The site on this target, a flagellar basal body-associated FliL family protein from Gammaproteobacteria, poses a mixed chemical problem. Exposed backbone needs hydrogen-bond partners, methionines and leucines need cover, and both acidic and basic side chains lie nearby. All structures and outcomes here are computed; none has been measured.

Target: YVQVRIDIMVMSQQDLSVVEHHQPLIRDAVIELLSKQTEDTLKSLSGREDLRKTLVTTLNETLLPETGKTIIADLLFTKYLYQ

Starting nanobody: DVQLVESGGGLVQAGGSLRVSCAASGRTSSIYLMGWFRQAPGKEREFVAAILWNLGRTYYADSVKGRFTISRDSAKNTVYLQMNSLKPEDTAVYYCAASGRRTGLTLGSSPEYEYWGQGTQVTVSS

Modelled complex:
Amino acid sequence: YVQVRIDIMVMSQQDLSVVEHHQPLIRDAVIELLSKQTEDTLKSLSGREDLRKTLVTTLNETLLPETGKTIIADLLFTKYLYQ
Amino acid sequence: DVQLVESGGGLVQAGGSLRVSCAASGRTSSIYLMGWFRQAPGKEREFVAAILWNLGRTYYADSVKGRFTISRDSAKNTVYLQMNSLKPEDTAVYYCAASGRRTGLTLGSSPEYEYWGQGTQVTVSS
């Protein structure tokens, strides 16, 4: 219903490799979070910013048991389309 | 191209504070990311802090979080690094770096940055 493309920003190549290794886990967490958002949230600029912050927190929490640390520094929406 | 000039380095006592500045000139409208790296003698250059130029979002190495603050003055094309609670292990040459390319996903990796300043020495005495 909405098309989103996300670039995950990390500090190092080591951290990037960890993100790439855990892509299925990350993808599932993103899909689940997006499925819980209201249309009003997805359409507003403030809702988009809140979603970005929540994604960073959620993904870091999802990865913490596997990695032992917080590795995601930020998220950038490179595609964000309502359909 | 972009030219970067650091200033404000010097000698400071442990526990003290110092602010270094980096002025950008040239094709500054293309800057996407600016940051600070440092290199102590015999060590590899390491990431300190970065700022997304237009969005103002900031990022820090774990070793400096809570003590260092990166900021910008977009009107002057200048980035600042405010360094508080300085320790002897903060002694290094501090380099300003910038990128106009949105190519990397690794904020703390030197190859992500296209432009580099000459460096400014920061020495923290005990």
């Amino acid at each position: 219903y909405v098309q989103v493309r996300i670039d995950i920003m990390v500090m190092s190549q080591q951290d990037l490799s960890v993100v790439e290794h855990h892509q299925p886990l990350i993808r599932d967490a993103v899909i689940e979070l997006l499925s819980k958002q209201t249309e009003d949230t997805l359409k507003s600029l403030s809702g988009r910013e809140d979603l970005r912050k929540t994604l960073v927190t959620t993904l870091n929490e999802t990865l913490l048991p596997e990695t032992g640390k917080t590795i995601i520094a930020d998220l950038l929406f490179t595609k964000y389309l309502y359909q | 191209d972009v030219q970067l000039v650091e200033s404000g380095g010097g000698l400071v006592q442990a526990g003290g504070s110092l602010r270094v500045s980096c002025a950008a000139s040239g094709r500054t409208s293309s800057i996407y990311l600016m940051g600070w790296f440092r290199q102590a003698p015999g060590k590899e250059r390491e990431f300190v802090a970065a700022i997304l130029w237009n969005l103002g979002r900031t990022y820090y190495a774990d070793s400096v979080k809570g003590r260092f603050t990166i900021s910008r003055d977009s009107a002057k094309n200048t980035v600042y690094l405010q360094m508080n609670s300085l320790k002897p292990e903060d002694t290094a040459v501090y380099y300003c770096a910038a990128s106009g390319r949105r190519t990397g996903l690794t904020l703390g990796s030197s190859p992500e940055y296209e432009y580099w300043g000459q460096g400014t020495q920061v020495t923290v005495s005990s």

Numbering runs sequentially along each chain, without an antibody scheme. Initially, the binder's CDR3 residues 105–108 lie along target residues 7–12, its CDR2 residues R57 and Y59 meet target D74, and its framework F47 rests on target M11. Each mutant is built on, and compared with, the best design so far, the template.

## Mutant 1: positions 103 and 106

The T103→R + T106→V mutant is predicted to bind more strongly than the starting design. In CDR3, T103 has no steady partner, whereas arginine forms a salt bridge with target D7, despite approaching target R5. Valine trades threonine's hydroxyl for a methyl, keeping contact with target S12 and L16 and adding V10 and Q13. Either could help, and both enter the template.

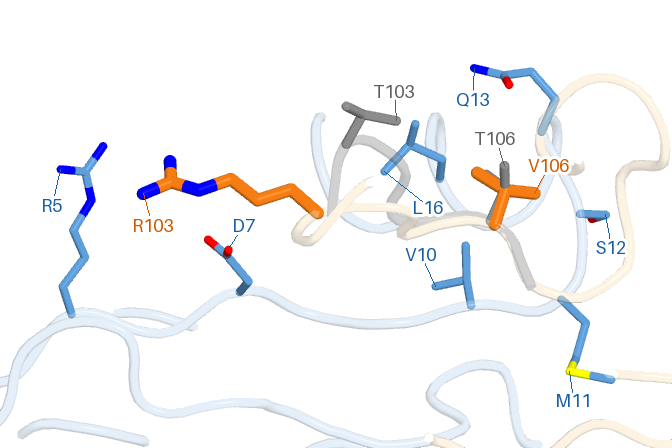
T103→R + T106→V near target R5, D7, V10 and L16, with old side chains gray, new ones orange and target residues blue. The close-ups each come from a single predicted structure, whose polar contacts are dashed; the text follows the consensus of the predictions, so the two can differ.

## Mutant 2: positions 32 and 110

For predicted binding, Y32→F + S110→T is beneficial. CDR1's tyrosine only grazes target L76, while phenylalanine settles against it, a sensible nonpolar pairing. Binder position 110 has no lasting contact either way, though its contribution cannot be separated. Both mutations carry forward.

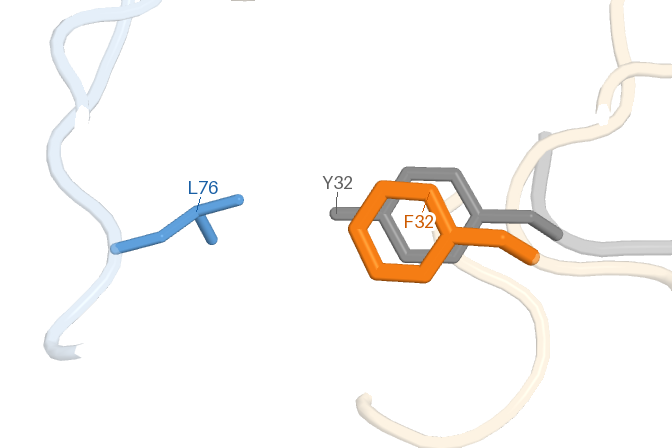
Y32→F beside target L76.

## Mutant 3: positions 57 and 105

R57→T + L105→V is expected to weaken the complex greatly, and no reliable pose emerges. In the template, binder R57 forms salt bridges with target E49 and D74 and hydrogen-bonds to the L75 backbone. Threonine has neither the charge nor the reach. Branching close to the backbone at binder 105 might also disturb its hydrogen bond with target V10.

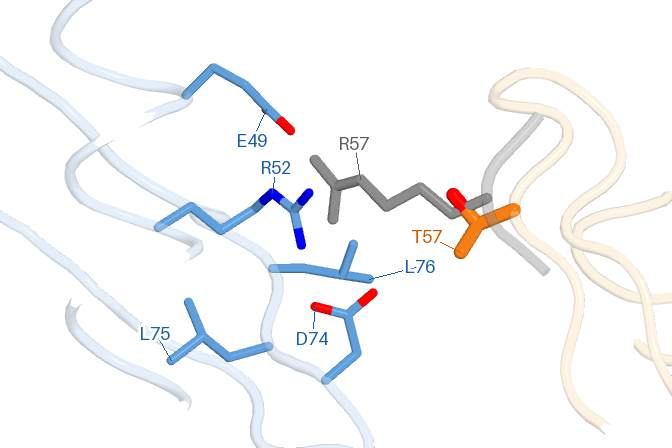
R57→T with target E49, R52, D74 and L75.

## Mutant 4: position 103

R103→D performs worse than the template in the prediction. Neither residue holds a steady contact here, since the arginine's earlier salt bridge does not persist in this template. Contacts therefore give no explanation, but repulsion between the new carboxylate and target D7 is plausible.

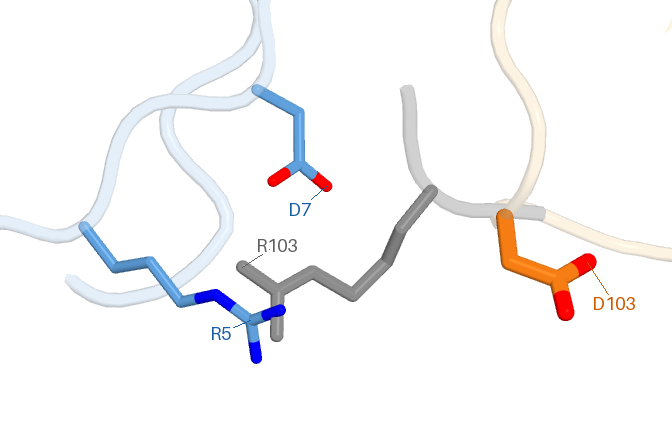
R103→D near target R5 and D7.

## Mutant 5: positions 59 and 104

The Y59→F + G104→N mutant is expected to bind more weakly than the template. The ring still lies against target M9, A73 and D74, but without its hydroxyl it loses the hydrogen bond to D74. The asparagine brushes target L16, and binder L52 gains contact with target M9. The lost bond is a likely cost, although replacing a flexible glycine could also matter.

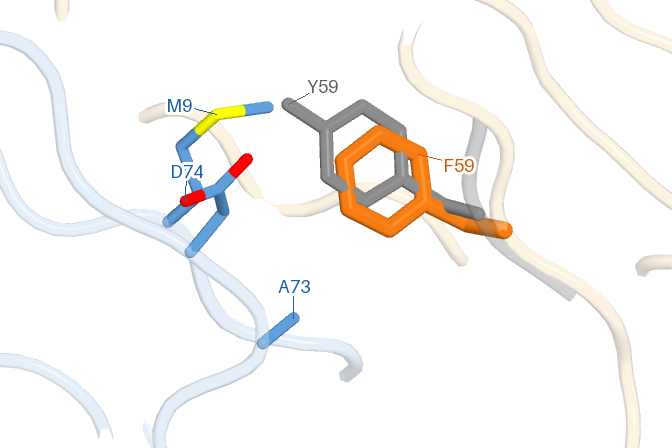
Y59→F beside target M9, A73 and D74.

## Mutant 6: positions 106 and 109

For modelled binding, V106→T + S109→L is strongly detrimental, leaving no dependable placement. Threonine puts a hydroxyl back where valine fits against target V10 and L16, but the starting design docks with that same threonine. This casts some suspicion on the leucine, which adds bulk where serine just skims target M11 and Q13.

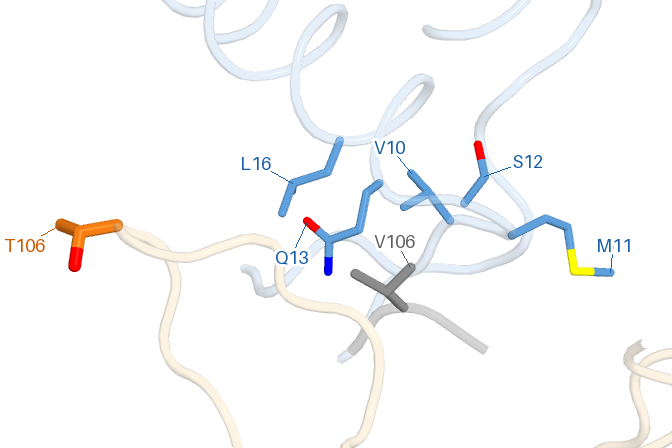
V106→T, laid onto the template's pose, near target V10, S12, Q13 and L16.

## Mutant 7: positions 105 and 106

L105→I + V106→Y is expected to weaken the complex severely, with no convincing binding geometry. Tyrosine may be too large for valine's niche among target V10, S12, Q13 and L16. Isoleucine, like valine earlier, adds a β-branch at binder 105, where the backbone pairs with target V10.

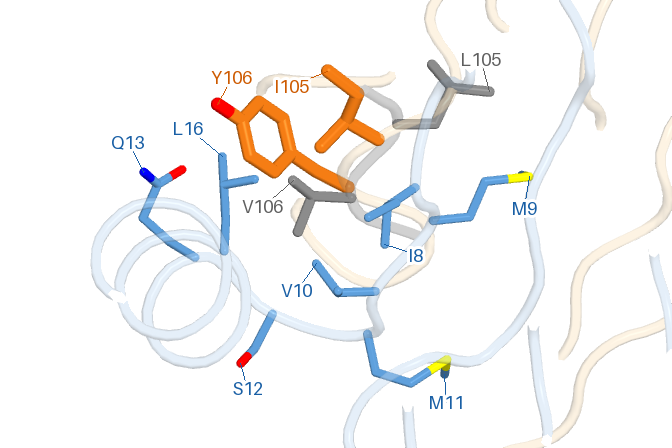
L105→I + V106→Y along target I8 to Q13 and L16.

## Mutant 8: positions 59 and 106

Computationally, Y59→F + V106→I performs far worse than the template. The hydrogen bond to target D74 disappears again, while isoleucine touches the same target residues as valine. The drop exceeds that of mutant 5, hinting at crowding by the extra carbon, but the contacts do not account for the difference.

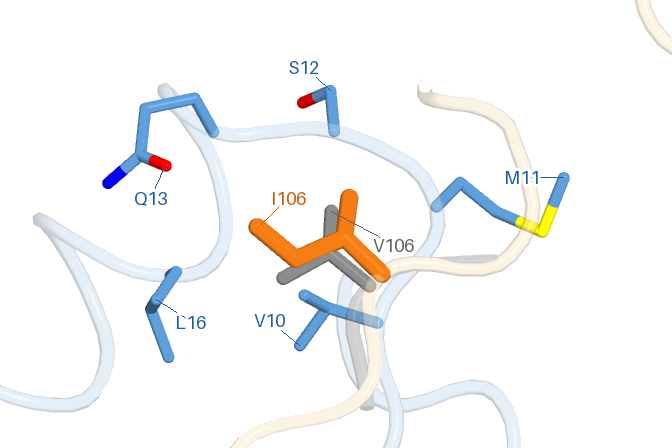
V106→I among target V10, S12, Q13 and L16.

## Mutant 9: positions 107 and 109

The L107→R + S109→D mutant is predicted to bind much more weakly, and the model cannot place it with confidence. Binder L107 covers target M9 and M11 while its backbone bonds to V10. Arginine would bring charge onto that greasy surface, and aspartate adds another charge near target M11. Both could be costly to desolvate.

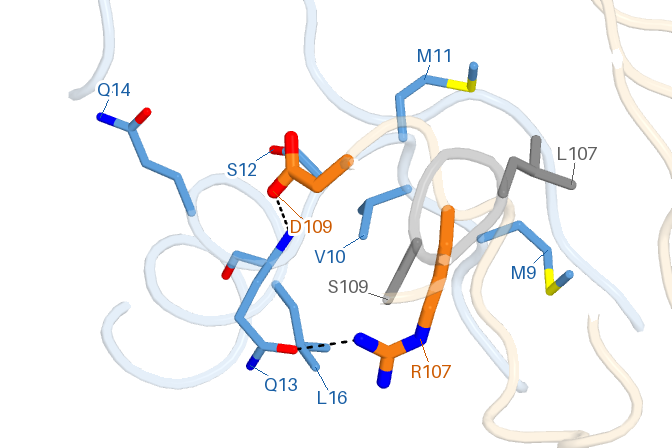
L107→R + S109→D near target M9, V10, M11 and Q13.

## Mutant 10: positions 107 and 114

For predicted binding, L107→P + E114→M is detrimental. Proline still touches both target methionines, but it has no amide hydrogen, and the backbone bond to target V10 is lost. Binder R57 also lets go of target E49 and L75, and a few new packing contacts apparently fail to compensate. Binder 114 makes no steady contact before or after.

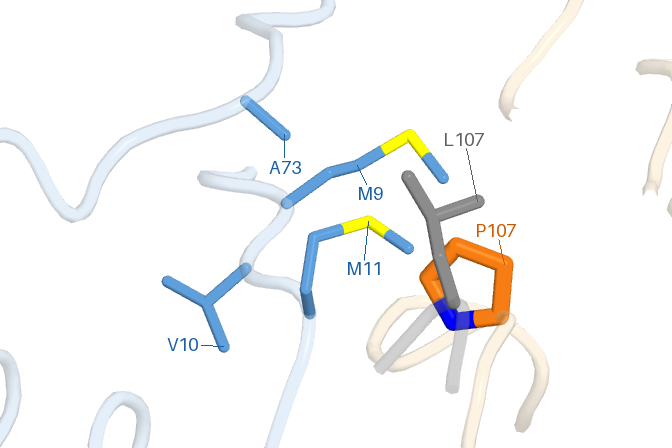
L107→P beside target M9, V10 and M11.

## Mutant 11: positions 108 and 109

G108→L + S109→G is expected to weaken the complex substantially. The pose shifts: glycine's backbone bond to target M11 gives way to a leucine that bonds to V10 and covers M9 and M11, the role L107 plays in the template. The new glycine only glances off target M11. Binder G104 picks up target D7 and I8, but L105 loses its bond to target V10 and R57 its bridge to target E49. The loop seems to slip out of register.

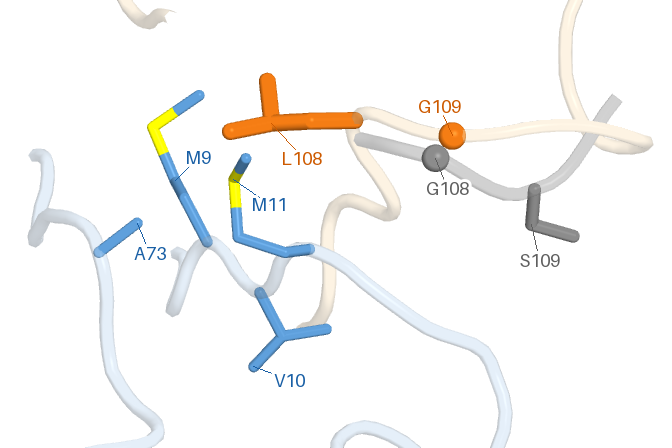
G108→L + S109→G near target M9, V10 and M11, with the old binder laid onto the new pose.

## Mutant 12: positions 57 and 59

R57→K + Y59→I performs far worse in the model and yields no trustworthy pose. Lysine keeps the charge but lacks the broad guanidinium that can engage target E49, D74 and the L75 backbone together. Isoleucine removes both ring and hydroxyl, so the two CDR2 partners of target D74 change at once.

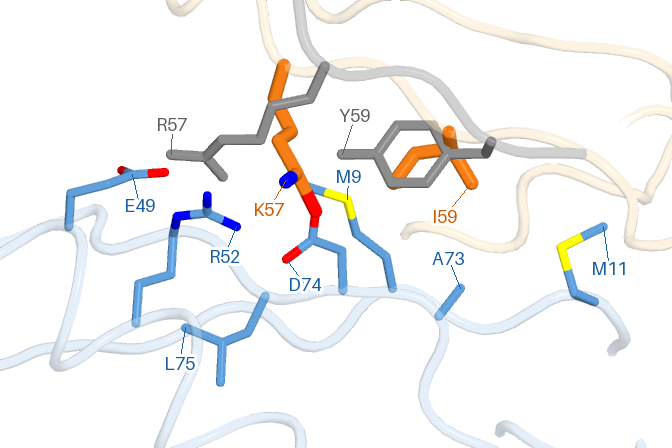
R57→K + Y59→I around target M9, E49, D74 and L75.

## Mutant 13: positions 106 and 109

The V106→S + S109→F mutant is predicted to bind more weakly than the template. It docks differently, with serine hydrogen-bonding to target E20 and Q23, away from valine's niche. Phenylalanine lies against target D7, I8, M9 and L76 and pairs its backbone with I8 and V10. These contacts replace the earlier arrangement, apparently without matching it.

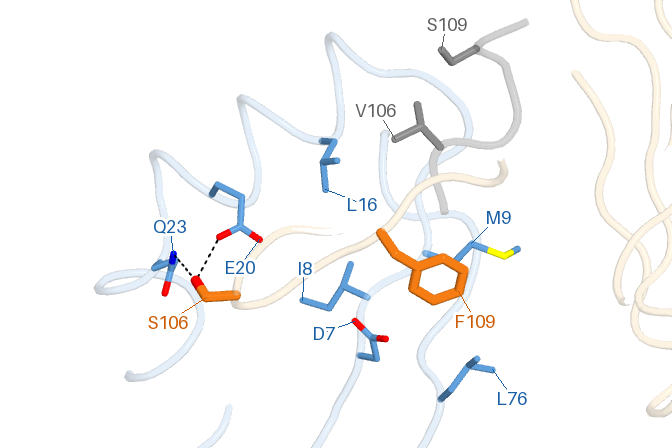
V106→S + S109→F near target I8, M9, E20, Q23 and L76, with the old binder laid onto the new pose.

## Mutant 14: positions 32 and 59

For computed binding, F32→L + Y59→L is highly detrimental, and no credible pose remains. Leucine is hydrophobic, but it may not reproduce the flat ring surfaces offered to target L76 and M9. At binder 59 it also cannot hydrogen-bond to target D74.

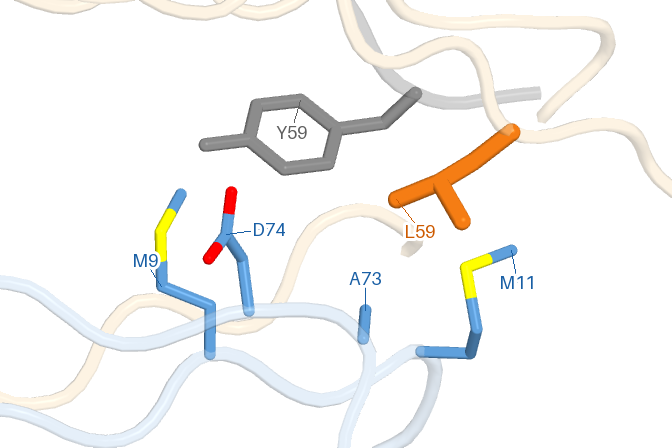
Y59→L near target M9, A73 and D74.

## Mutant 15: position 112

E112→T is expected to strengthen the complex. Neither side chain in this CDR3 position steadily touches the target. Elsewhere, binder L52 gains target M9 and V106 loses target Q13, which hardly explains the result. Removing a negative charge may help indirectly, through electrostatics or loop conformation. This mutant becomes the template.

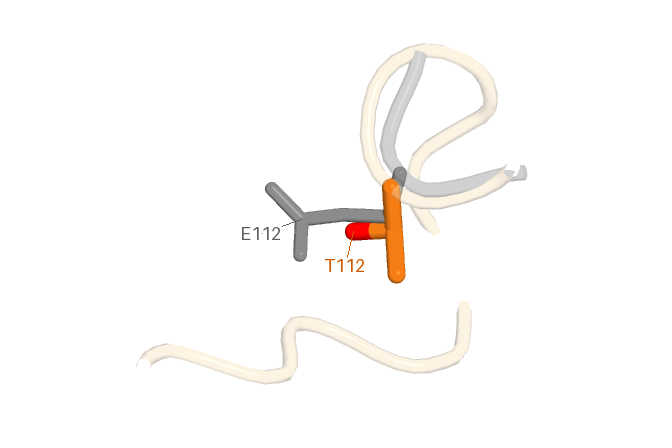
E112→T, with no target residue close enough to draw.

## Mutant 16: positions 59 and 105

Y59→T + L105→Y is predicted to perform far worse than the template. Threonine gives up target M9 and the hydrogen bond to D74, merely grazing M11 and A73. Tyrosine at 105 keeps the backbone bond to target V10 but leaves M9 to hydrogen-bond with D7. Binder R103 loses the D7 salt bridge it makes in this template, so one polar contact may simply displace another.

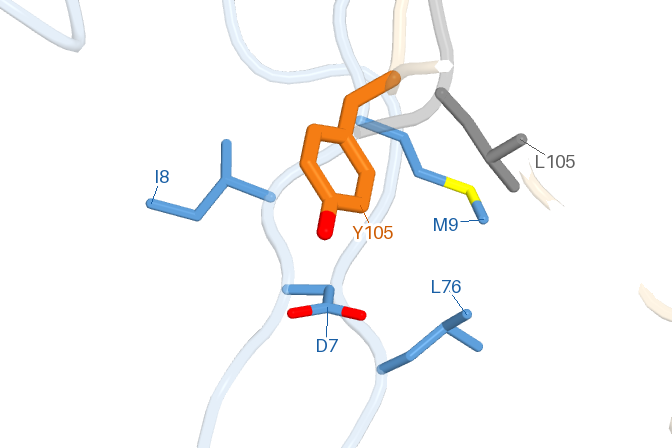
L105→Y near target D7, I8, M9 and L76.

## What the target asks of a binder

The best design is mutant 15, carrying Y32→F + T103→R + T106→V + S110→T + E112→T. Its predicted binding is far better than the starting design's, with moderate confidence in the interface.

Final sequence: DVQLVESGGGLVQAGGSLRVSCAASGRTSSIFLMGWFRQAPGKEREFVAAILWNLGRTYYADSVKGRFTISRDSAKNTVYLQMNSLKPEDTAVYYCAASGRRRGLVLGSTPTYEYWGQGTQVTVSS

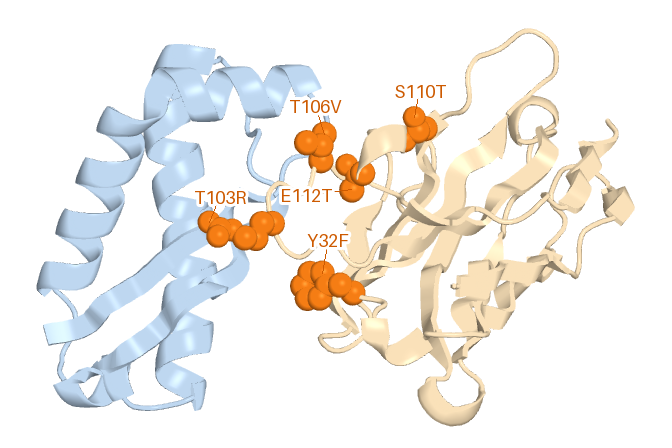
The final complex, with the target pale blue, the binder pale orange and side chains that differ from the start as orange spheres.

The predictions favor a CDR3 whose backbone pairs with target V10 and M11, using leucines at 105 and 107, a compact valine at 106 and glycine at 108. Binder F47, L52 and Y59 help cover the target methionines, and F32 meets target L76. In CDR2, they favor arginine at 57 for target E49, D74 and L75, and tyrosine at 59 with its hydroxyl on D74.

Most of these preferences come from paired mutations. Only two are isolated: arginine over aspartate at 103, near target D7, and threonine over glutamate at 112. The models argue against charge or proline at 107, extra bulk at 106, 108 or 109, and any replacement tried for R57 or Y59.